The surface this nanobody covers on its target, a PqqD family protein from Bacteroidales, combines an exposed strand with the face of a neighbouring helix. The strand offers backbone hydrogen bonds, and hydrophobic side chains lie between the two. The binder reaches both mainly through its CDR3 loop.

Target sequence: MRIRKGFVLRKICGEWVIEGEGLEQIDFNKLVILNTSAAYLWEQVEEKEFSVEQLADLLIKRYGIARELAVRDAASLCEQWVKVGLVE

Starting binder: EVQLVESGGGLVQPGGSLRLSCTASGMIEDDYDLGWYRQAPGNQRELAATISSGGSTNYADSVKGRFTISRDKNTVYLQMNSLKPEDTAVYYCHLAEFFPSIKAVHYWGQGTQVTVSS

This is the structural model for those sequences.
Amino acid sequence: MRIRKGFVLRKICGEWVIEGEGLEQIDFNKLVILNTSAAYLWEQVEEKEFSVEQLADLLIKRYGIARELAVRDAASLCEQWVKVGLVE
Amino acid sequence: EVQLVESGGGLVQPGGSLRLSCTASGMIEDDYDLGWYRQAPGNQRELAATISSGGSTNYADSVKGRFTISRDKNTVYLQMNSLKPEDTAVYYCHLAEFFPSIKAVHYWGQGTQVTVSS
């Protein structure tokens, strides 16, 4: 899977904000806020193809968590990134 | 995709009242907050009132005691009393949908104009 083109992560007023597709029509009508770990993963896989396993490996490396937790969290994050339209 | 449909804006004299309503649809999660933002010409969009899924409310200081937010499931209302010319703005329905593995997605409607003028 891959982050859809045109999405950009920015830090605005202490929040990690995604600006992106739809910016020309309704960009002010939808705002996605990422938590710190989601923002880290976004920056690591921006402009790349990635898998749930690659996200899990990044979480383990960054946060030192158990693999089972990392895979569960990465899978949940990917599912939600699909549902909110961030990835293809 | 979340959709927000506002209604109830209009022209009213100072001291008058208006009731805004908004119906939300397309949410993925059951836990979401509803609210109202407003934007006067030349100003940034600002919070007016919010209500959580549990019924906890929050108001901007400028509207406390005059505005009452209420909620019936996916429909949010803003009762605006004792309206002043400074309340003139576009009022946007707002939804914050919370996700366990990201933080939140915020949505705003297309807005409804409220004009307070004699």
């Amino acid at each position: 899977m891959r982050i859809r083109k045109g999405f950009v992560l920015r830090k605005i007023c202490g929040e990690w904000v995604i600006e992106g597709e739809g910016l020309e029509q309704i960009d002010f009508n939808k705002l996605v806020i990422l938590n710190t770990s989601a923002a880290y993963l976004w920056e690591q896989v921006e402009e790349k193809e990635f898998s749930v396993e690659q996200l899990a490996d990044l979480l383990i490396k960054r946060y030192g968590i158990a693999r089972e937790l990392a895979v569960r969290d990465a899978a949940s994050l990917c599912e939600q990134w699909v549902k909110v339209g961030l990835v293809e | 995709e979340v959709q927000l449909v506002e209604s109830g804006g209009g022209l009213v004299q100072p001291g008058g009242s208006l009731r805004l309503s908004c119906t939300a649809s397309g949410m993925i999660e059951d836990d979401y907050d509803l609210g109202w933002y407003r934007q006067a010409p030349g100003n940034q969009r600002e919070l007016a009132a919010t209500i959580s899924s549990g019924g906890s409310t929050n108001y901007a200081d400028s509207v406390k005691g005059r505005f009452t937010i209420s909620r019936d499931k996916n429909t949010v209302y803003l009762q605006m009393n004792s309206l002043k010319p400074e309340d003139t703005a576009v009022y946007y329905c707002h939804l914050a949908e919370f996700f366990p593995s990201i933080k939140a997605v915020h949505y705003w409607g297309q807005g409804t104009q409220v004009t307070v003028s004699s």

All structures and changes in binding here come from computation, not measurement. Residues are numbered sequentially along each chain, without an antibody scheme. Each variant is built on and compared with the reference, the best design so far.

## Variant 1: position 105

The binder is changed by editing valine 105 to isoleucine, where valine rests against the target's Lys30, Val32 and Val84. What follows for predicted binding is a large impairment. No reliable pose emerges; the site may lack room for an extra carbon.

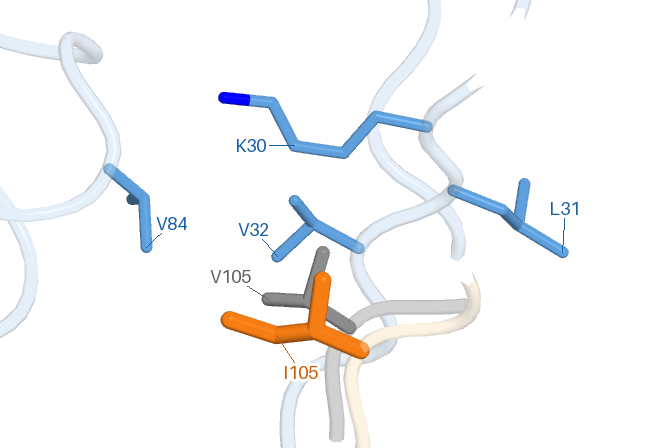
Valine 105 (gray) to isoleucine (orange), with target Lys30, Val32 and Val84 in blue. These views use one predicted model apiece and draw its polar contacts as dashes; the text counts only contacts that most of the models share.

## Variant 2: position 103

The binder's Lys103 forms a salt bridge with target Glu15, lies against Ile33 and Leu34, and pairs backbones with Ile33. Editing lysine 103 to valine is predicted to lower binding sharply. The complex cannot be modelled with confidence, perhaps because a branched side chain distorts the loop here.

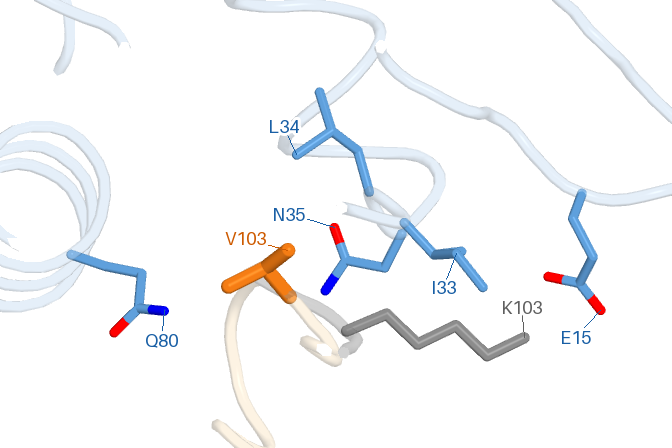
Lysine 103 to valine, beside target Glu15, Ile33 and Leu34.

## Variant 3: position 101

The binder's Ser101 touches Ser76 and Leu77 on the target helix and hydrogen-bonds to Ser76. As a result of editing serine 101 to alanine, predicted affinity increases. Alanine gives up that bond but keeps the packing and a backbone bond to target Gln80, suggesting that a small nonpolar group suits this spot. Ala101 joins the reference.

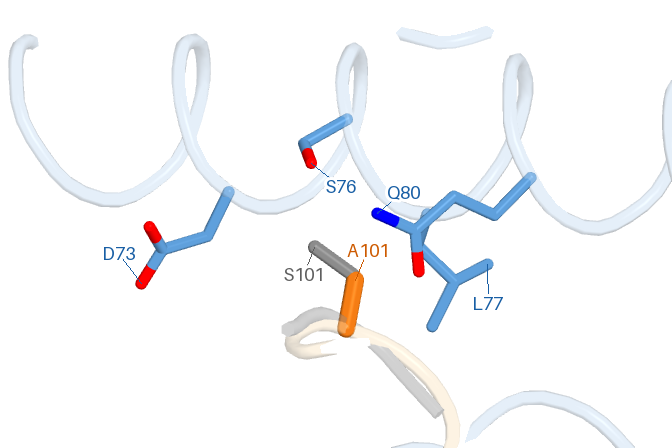
Serine 101 to alanine, beside target Ser76, Leu77 and Gln80.

## Variant 4: positions 99 and 104

The edits are phenylalanine 99 to glutamate and alanine 104 to leucine. Phe99 covers target Gln80 and Val84, while Ala104 pairs backbones with target Ile33. The edits render the modelled binder far less sticky, with no dependable pose. Either a charge replacing the ring or added bulk beside the strand could be responsible.

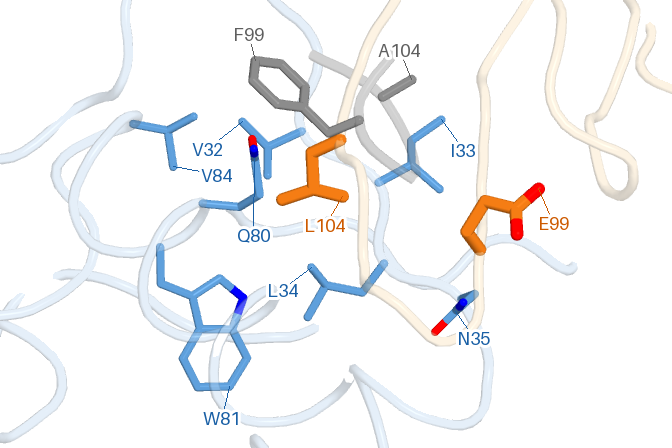
Phenylalanine 99 to glutamate and alanine 104 to leucine, with target Ile33, Gln80 and Val84.

## Variant 5: position 107

The binder's Tyr107 leans on target Lys30. Should tyrosine 107 to arginine be adopted, the target is expected to be held much more weakly. Arginine still touches Lys30, but brings two positive charges together, a plausible cost. Elsewhere, target Lys83 trades contact with binder Ile28 for a salt bridge with binder Glu29.

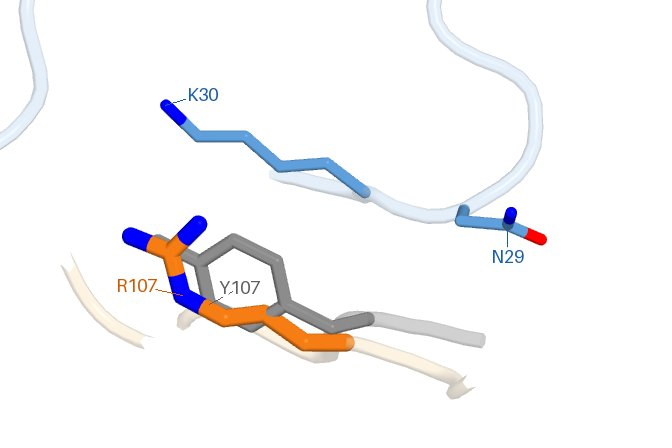
Tyrosine 107 to arginine, beside target Asn29 and Lys30.

## Variant 6: positions 58, 99 and 106

This variant combines asparagine 58 to lysine, phenylalanine 99 to tyrosine and histidine 106 to leucine. Asn58 has no lasting target contact, Phe99 meets the helix, and His106 pairs backbones with target Leu31. Predicted engagement improves relative to the reference.

Leu106 keeps the backbone bond and adds hydrophobic packing against target Leu31 and Ile33. Tyr99 retains the old ring's contacts, Lys58 stays uninvolved, and binder Glu29 gains a salt bridge to target Lys83. Leucine is a likely contributor, though this variant cannot separate the edits. All three carry forward.

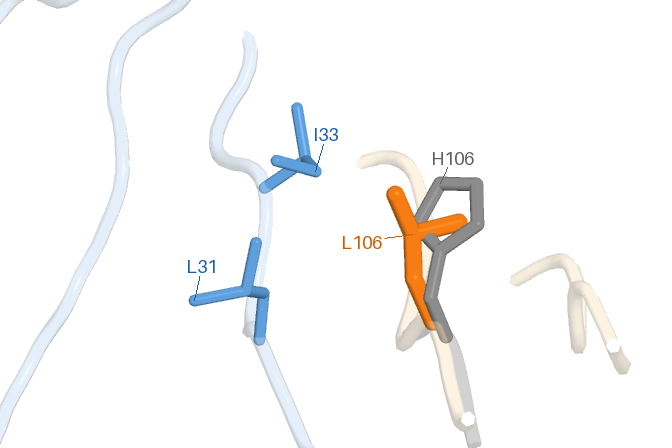
Histidine 106 to leucine, beside target Leu31 and Ile33.

## Variant 7: positions 101, 106 and 107

The binder is changed by alanine 101 to aspartate, leucine 106 to glutamate and tyrosine 107 to valine. The old residues touch the target's helix, its Leu31 and Ile33, and its Lys30, respectively. The predicted consequence is severe impairment, and no convincing pose is found. Placing two acids against largely nonpolar surfaces may contribute.

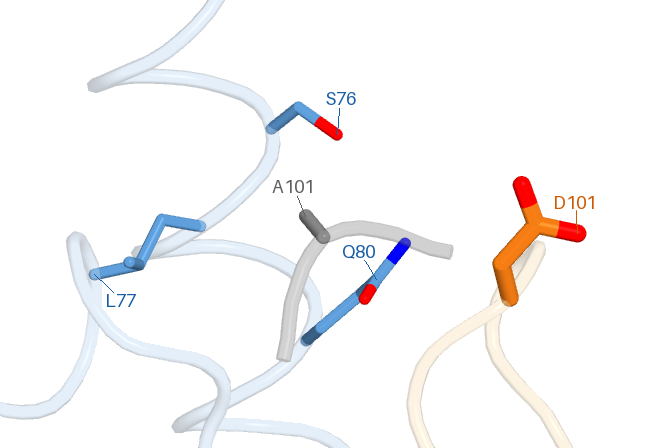
Alanine 101 to aspartate, laid onto the reference pose near target Ser76, Leu77 and Gln80.

## Variant 8: position 101

The binder's Ala101 sits against target Ser76 and Leu77. Editing alanine 101 to leucine greatly lowers computed binding. Leucine reaches further, to target Asp73 and Gln80, but binder Ile102 loses its hydrogen bonds to target Asn35. The extra bulk probably displaces the loop.

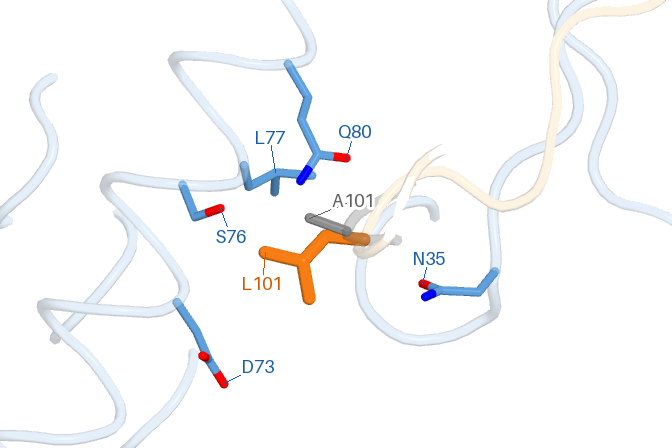
Alanine 101 to leucine, among target Asn35, Asp73, Ser76, Leu77 and Gln80.

## Variant 9: positions 29 and 103

The binder's Glu29 and Lys103 form salt bridges with target Lys83 and Glu15, respectively. As a result of editing glutamate 29 to glycine and lysine 103 to leucine, predicted affinity falls steeply. Without a trustworthy pose the cause is unclear, although the result echoes that of valine at 103.

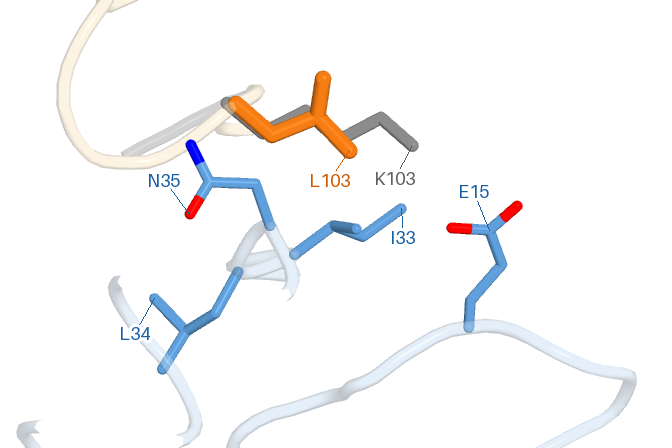
Lysine 103 to leucine, beside target Glu15, Ile33, Leu34 and Asn35.

## Variant 10: positions 103 and 107

The edits are lysine 103 to glycine and tyrosine 107 to arginine. Lys103 contacts target Glu15 and Ile33 through Asn35, while Tyr107 meets target Lys30. Together the edits render the modelled binder stickier, and both enter the reference.

Glycine only grazes the target, Arg107 again sits near the like charge of Lys30, and binder Glu1 loses its salt bridge to that lysine. Binder Ile102 shifts its packing from target Leu34 to Leu77. These contacts do not readily explain the gain; glycine may permit a more comfortable backbone shape.

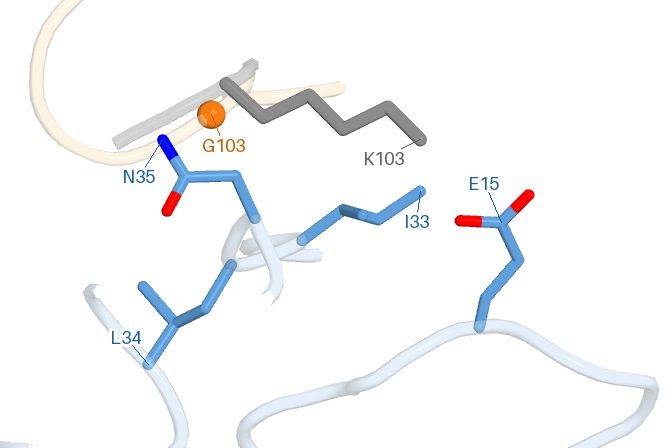
Lysine 103 to glycine, beside target Glu15, Ile33, Leu34 and Asn35.

## Variant 11: positions 99, 101 and 106

The binder's Tyr99 and Ala101 lie on the target helix, and Leu106 on the strand. Should tyrosine 99 to glycine, alanine 101 to glutamine and leucine 106 to proline be adopted, the predicted hold is far weaker. The pose becomes uncertain. Each edit is suspect: glycine removes a ring, glutamine adds bulk, and proline cannot donate a backbone hydrogen bond.

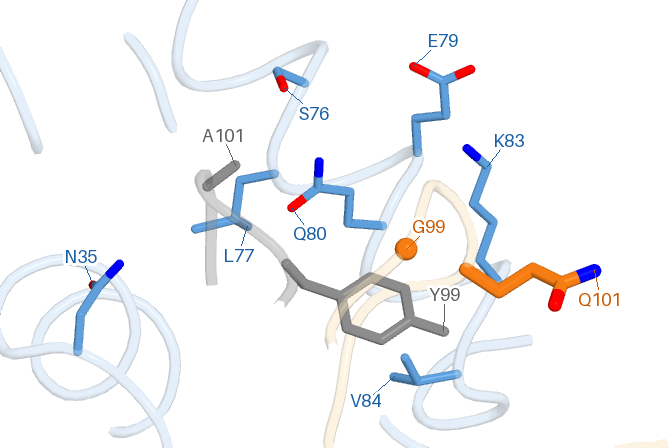
Tyrosine 99 to glycine and alanine 101 to glutamine, laid onto the reference pose near target Ser76, Leu77, Gln80 and Val84.

## Variant 12: positions 28, 29 and 106

This variant combines isoleucine 28 to threonine, glutamate 29 to aspartate and leucine 106 to isoleucine. Ile28 and Glu29, in CDR1, contact target Lys83; Leu106 covers target Leu31 and Ile33. Predicted engagement is reduced. Both CDR1 residues lose steady contact and Ile106 keeps only its backbone bond, so either region could account for the decline.

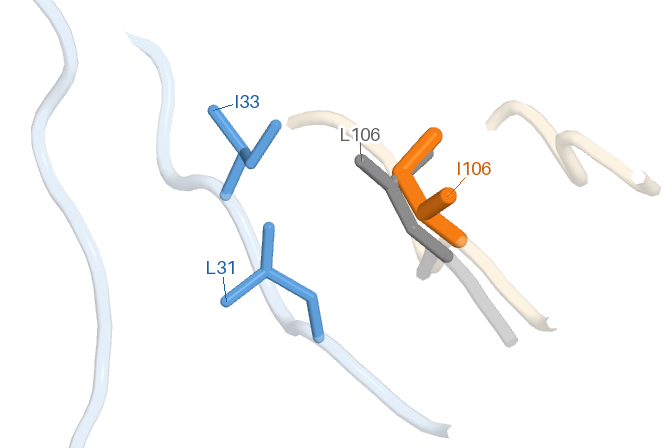
Leucine 106 to isoleucine, beside target Leu31 and Ile33.

## Variant 13: position 106

The binder is changed by leucine 106 to valine alone, over the same two target residues. Predicted binding is impaired. The backbone bond to target Leu31 survives but the packing disappears, suggesting that valine lacks the reach.

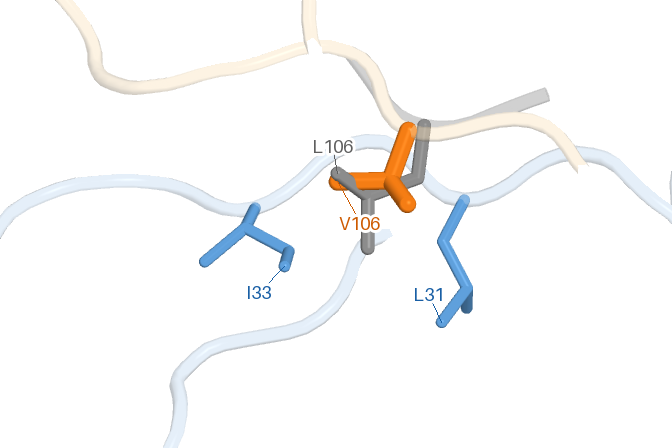
Leucine 106 to valine, beside target Leu31 and Ile33.

## Variant 14: positions 100 and 102

The binder's Pro100 brushes target Asn35 and Gln80, while Ile102 nestles among target Leu77, Gln80, Trp81 and Val84. Introducing proline 100 to histidine and isoleucine 102 to phenylalanine leaves predicted binding about the same. His100 remains peripheral. Phe102 keeps the packing and adds target Leu34, while binder Ala101 loses a bond to Asn35, so gains and losses may cancel. The reference stands.

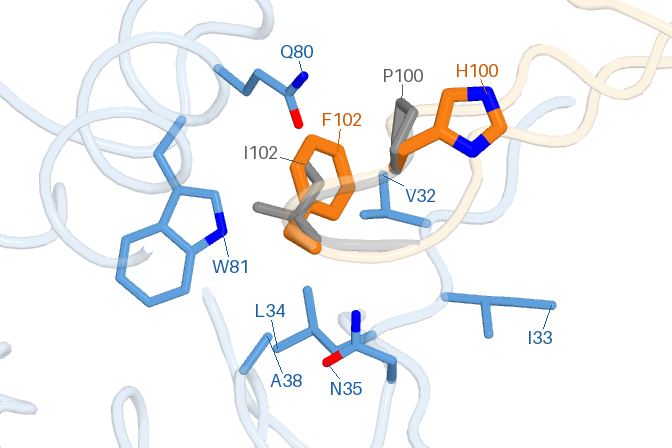
Proline 100 to histidine and isoleucine 102 to phenylalanine, with target Leu34, Asn35, Gln80 and Trp81.

## Variant 15: position 106

The binder's Leu106 spans target Leu31 and Ile33. As a result of editing leucine 106 to lysine, computed affinity decreases. Lysine keeps the backbone bond and touches Ile33 but no longer packs against Leu31, probably covering this hydrophobic patch less well.

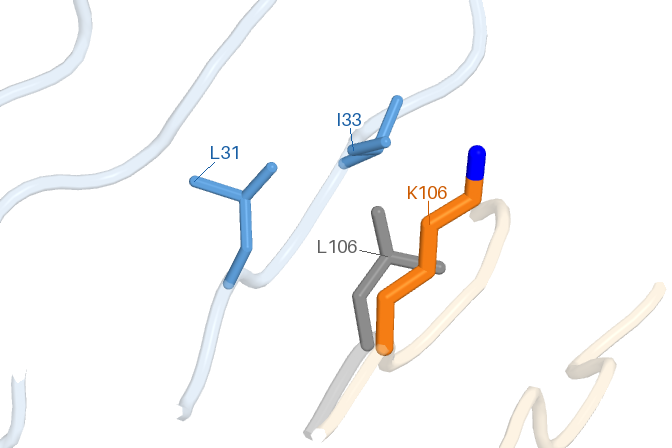
Leucine 106 to lysine, beside target Leu31 and Ile33.

## Variant 16: position 103

The binder's Gly103 makes only glancing contact with target Ile33 and Asn35. Editing glycine 103 to lysine renders the modelled binder less sticky. The salt bridge to target Glu15 and the nearby packing return, while binder Ile102 shifts from target Leu77 back to Leu34. This isolates glycine's benefit and suggests that loop shape outweighs the salt bridge.

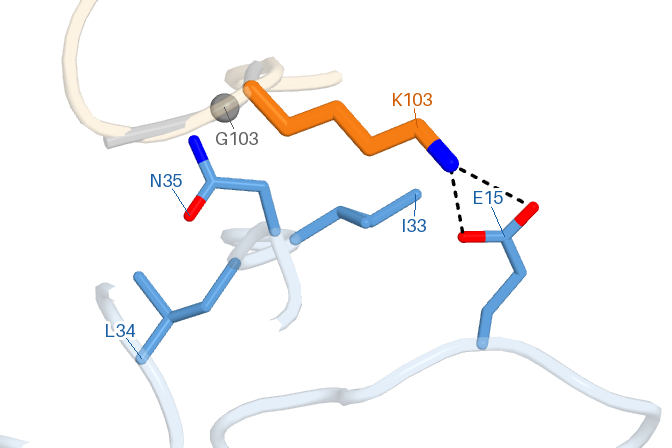
Glycine 103 to lysine, beside target Glu15, Ile33, Leu34 and Asn35.

## What the target wants

The best design is variant 10, with predicted binding far better than the start. It carries Lys58, Tyr99, Ala101, Gly103, Leu106 and Arg107.

Final binder: EVQLVESGGGLVQPGGSLRLSCTASGMIEDDYDLGWYRQAPGNQRELAATISSGGSTKYADSVKGRFTISRDKNTVYLQMNSLKPEDTAVYYCHLAEFYPAIGAVLRWGQGTQVTVSS

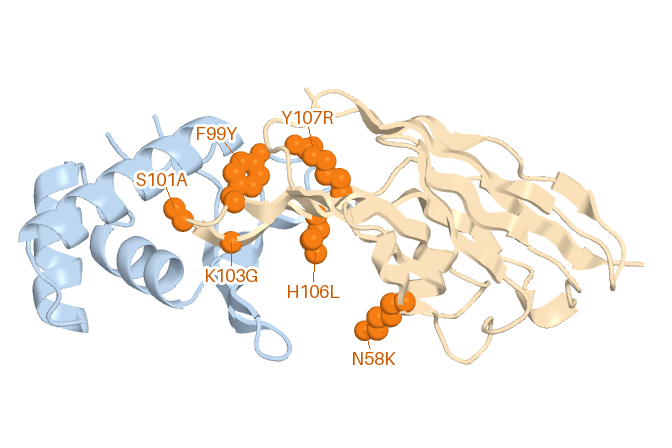
The final complex, with the target pale blue, the binder pale orange and side chains that differ from the start as orange spheres.

The predictions favor a binder whose backbone at 102, 104, 106 and 108 pairs with target Asn35, Ile33, Leu31 and Asn29. Toward the helix, they favor an aromatic ring at binder position 99, a small alanine at 101 and a substantial hydrophobic residue at 102. Along the strand, they prefer glycine at 103, valine at 105 and leucine at 106. Binder Ile28 and Glu29 add contacts with target Lys83. Neither Lys58 nor Arg107 has a benefit shown on its own, and arginine alone is strongly disfavored while Lys103 is present.

The predictions discourage extra bulk at 101 or 105, branched hydrophobic residues at 103, and shorter or charged residues at 106. On this surface, an added contact appears worthwhile only when the loop can make it without disturbing its fit.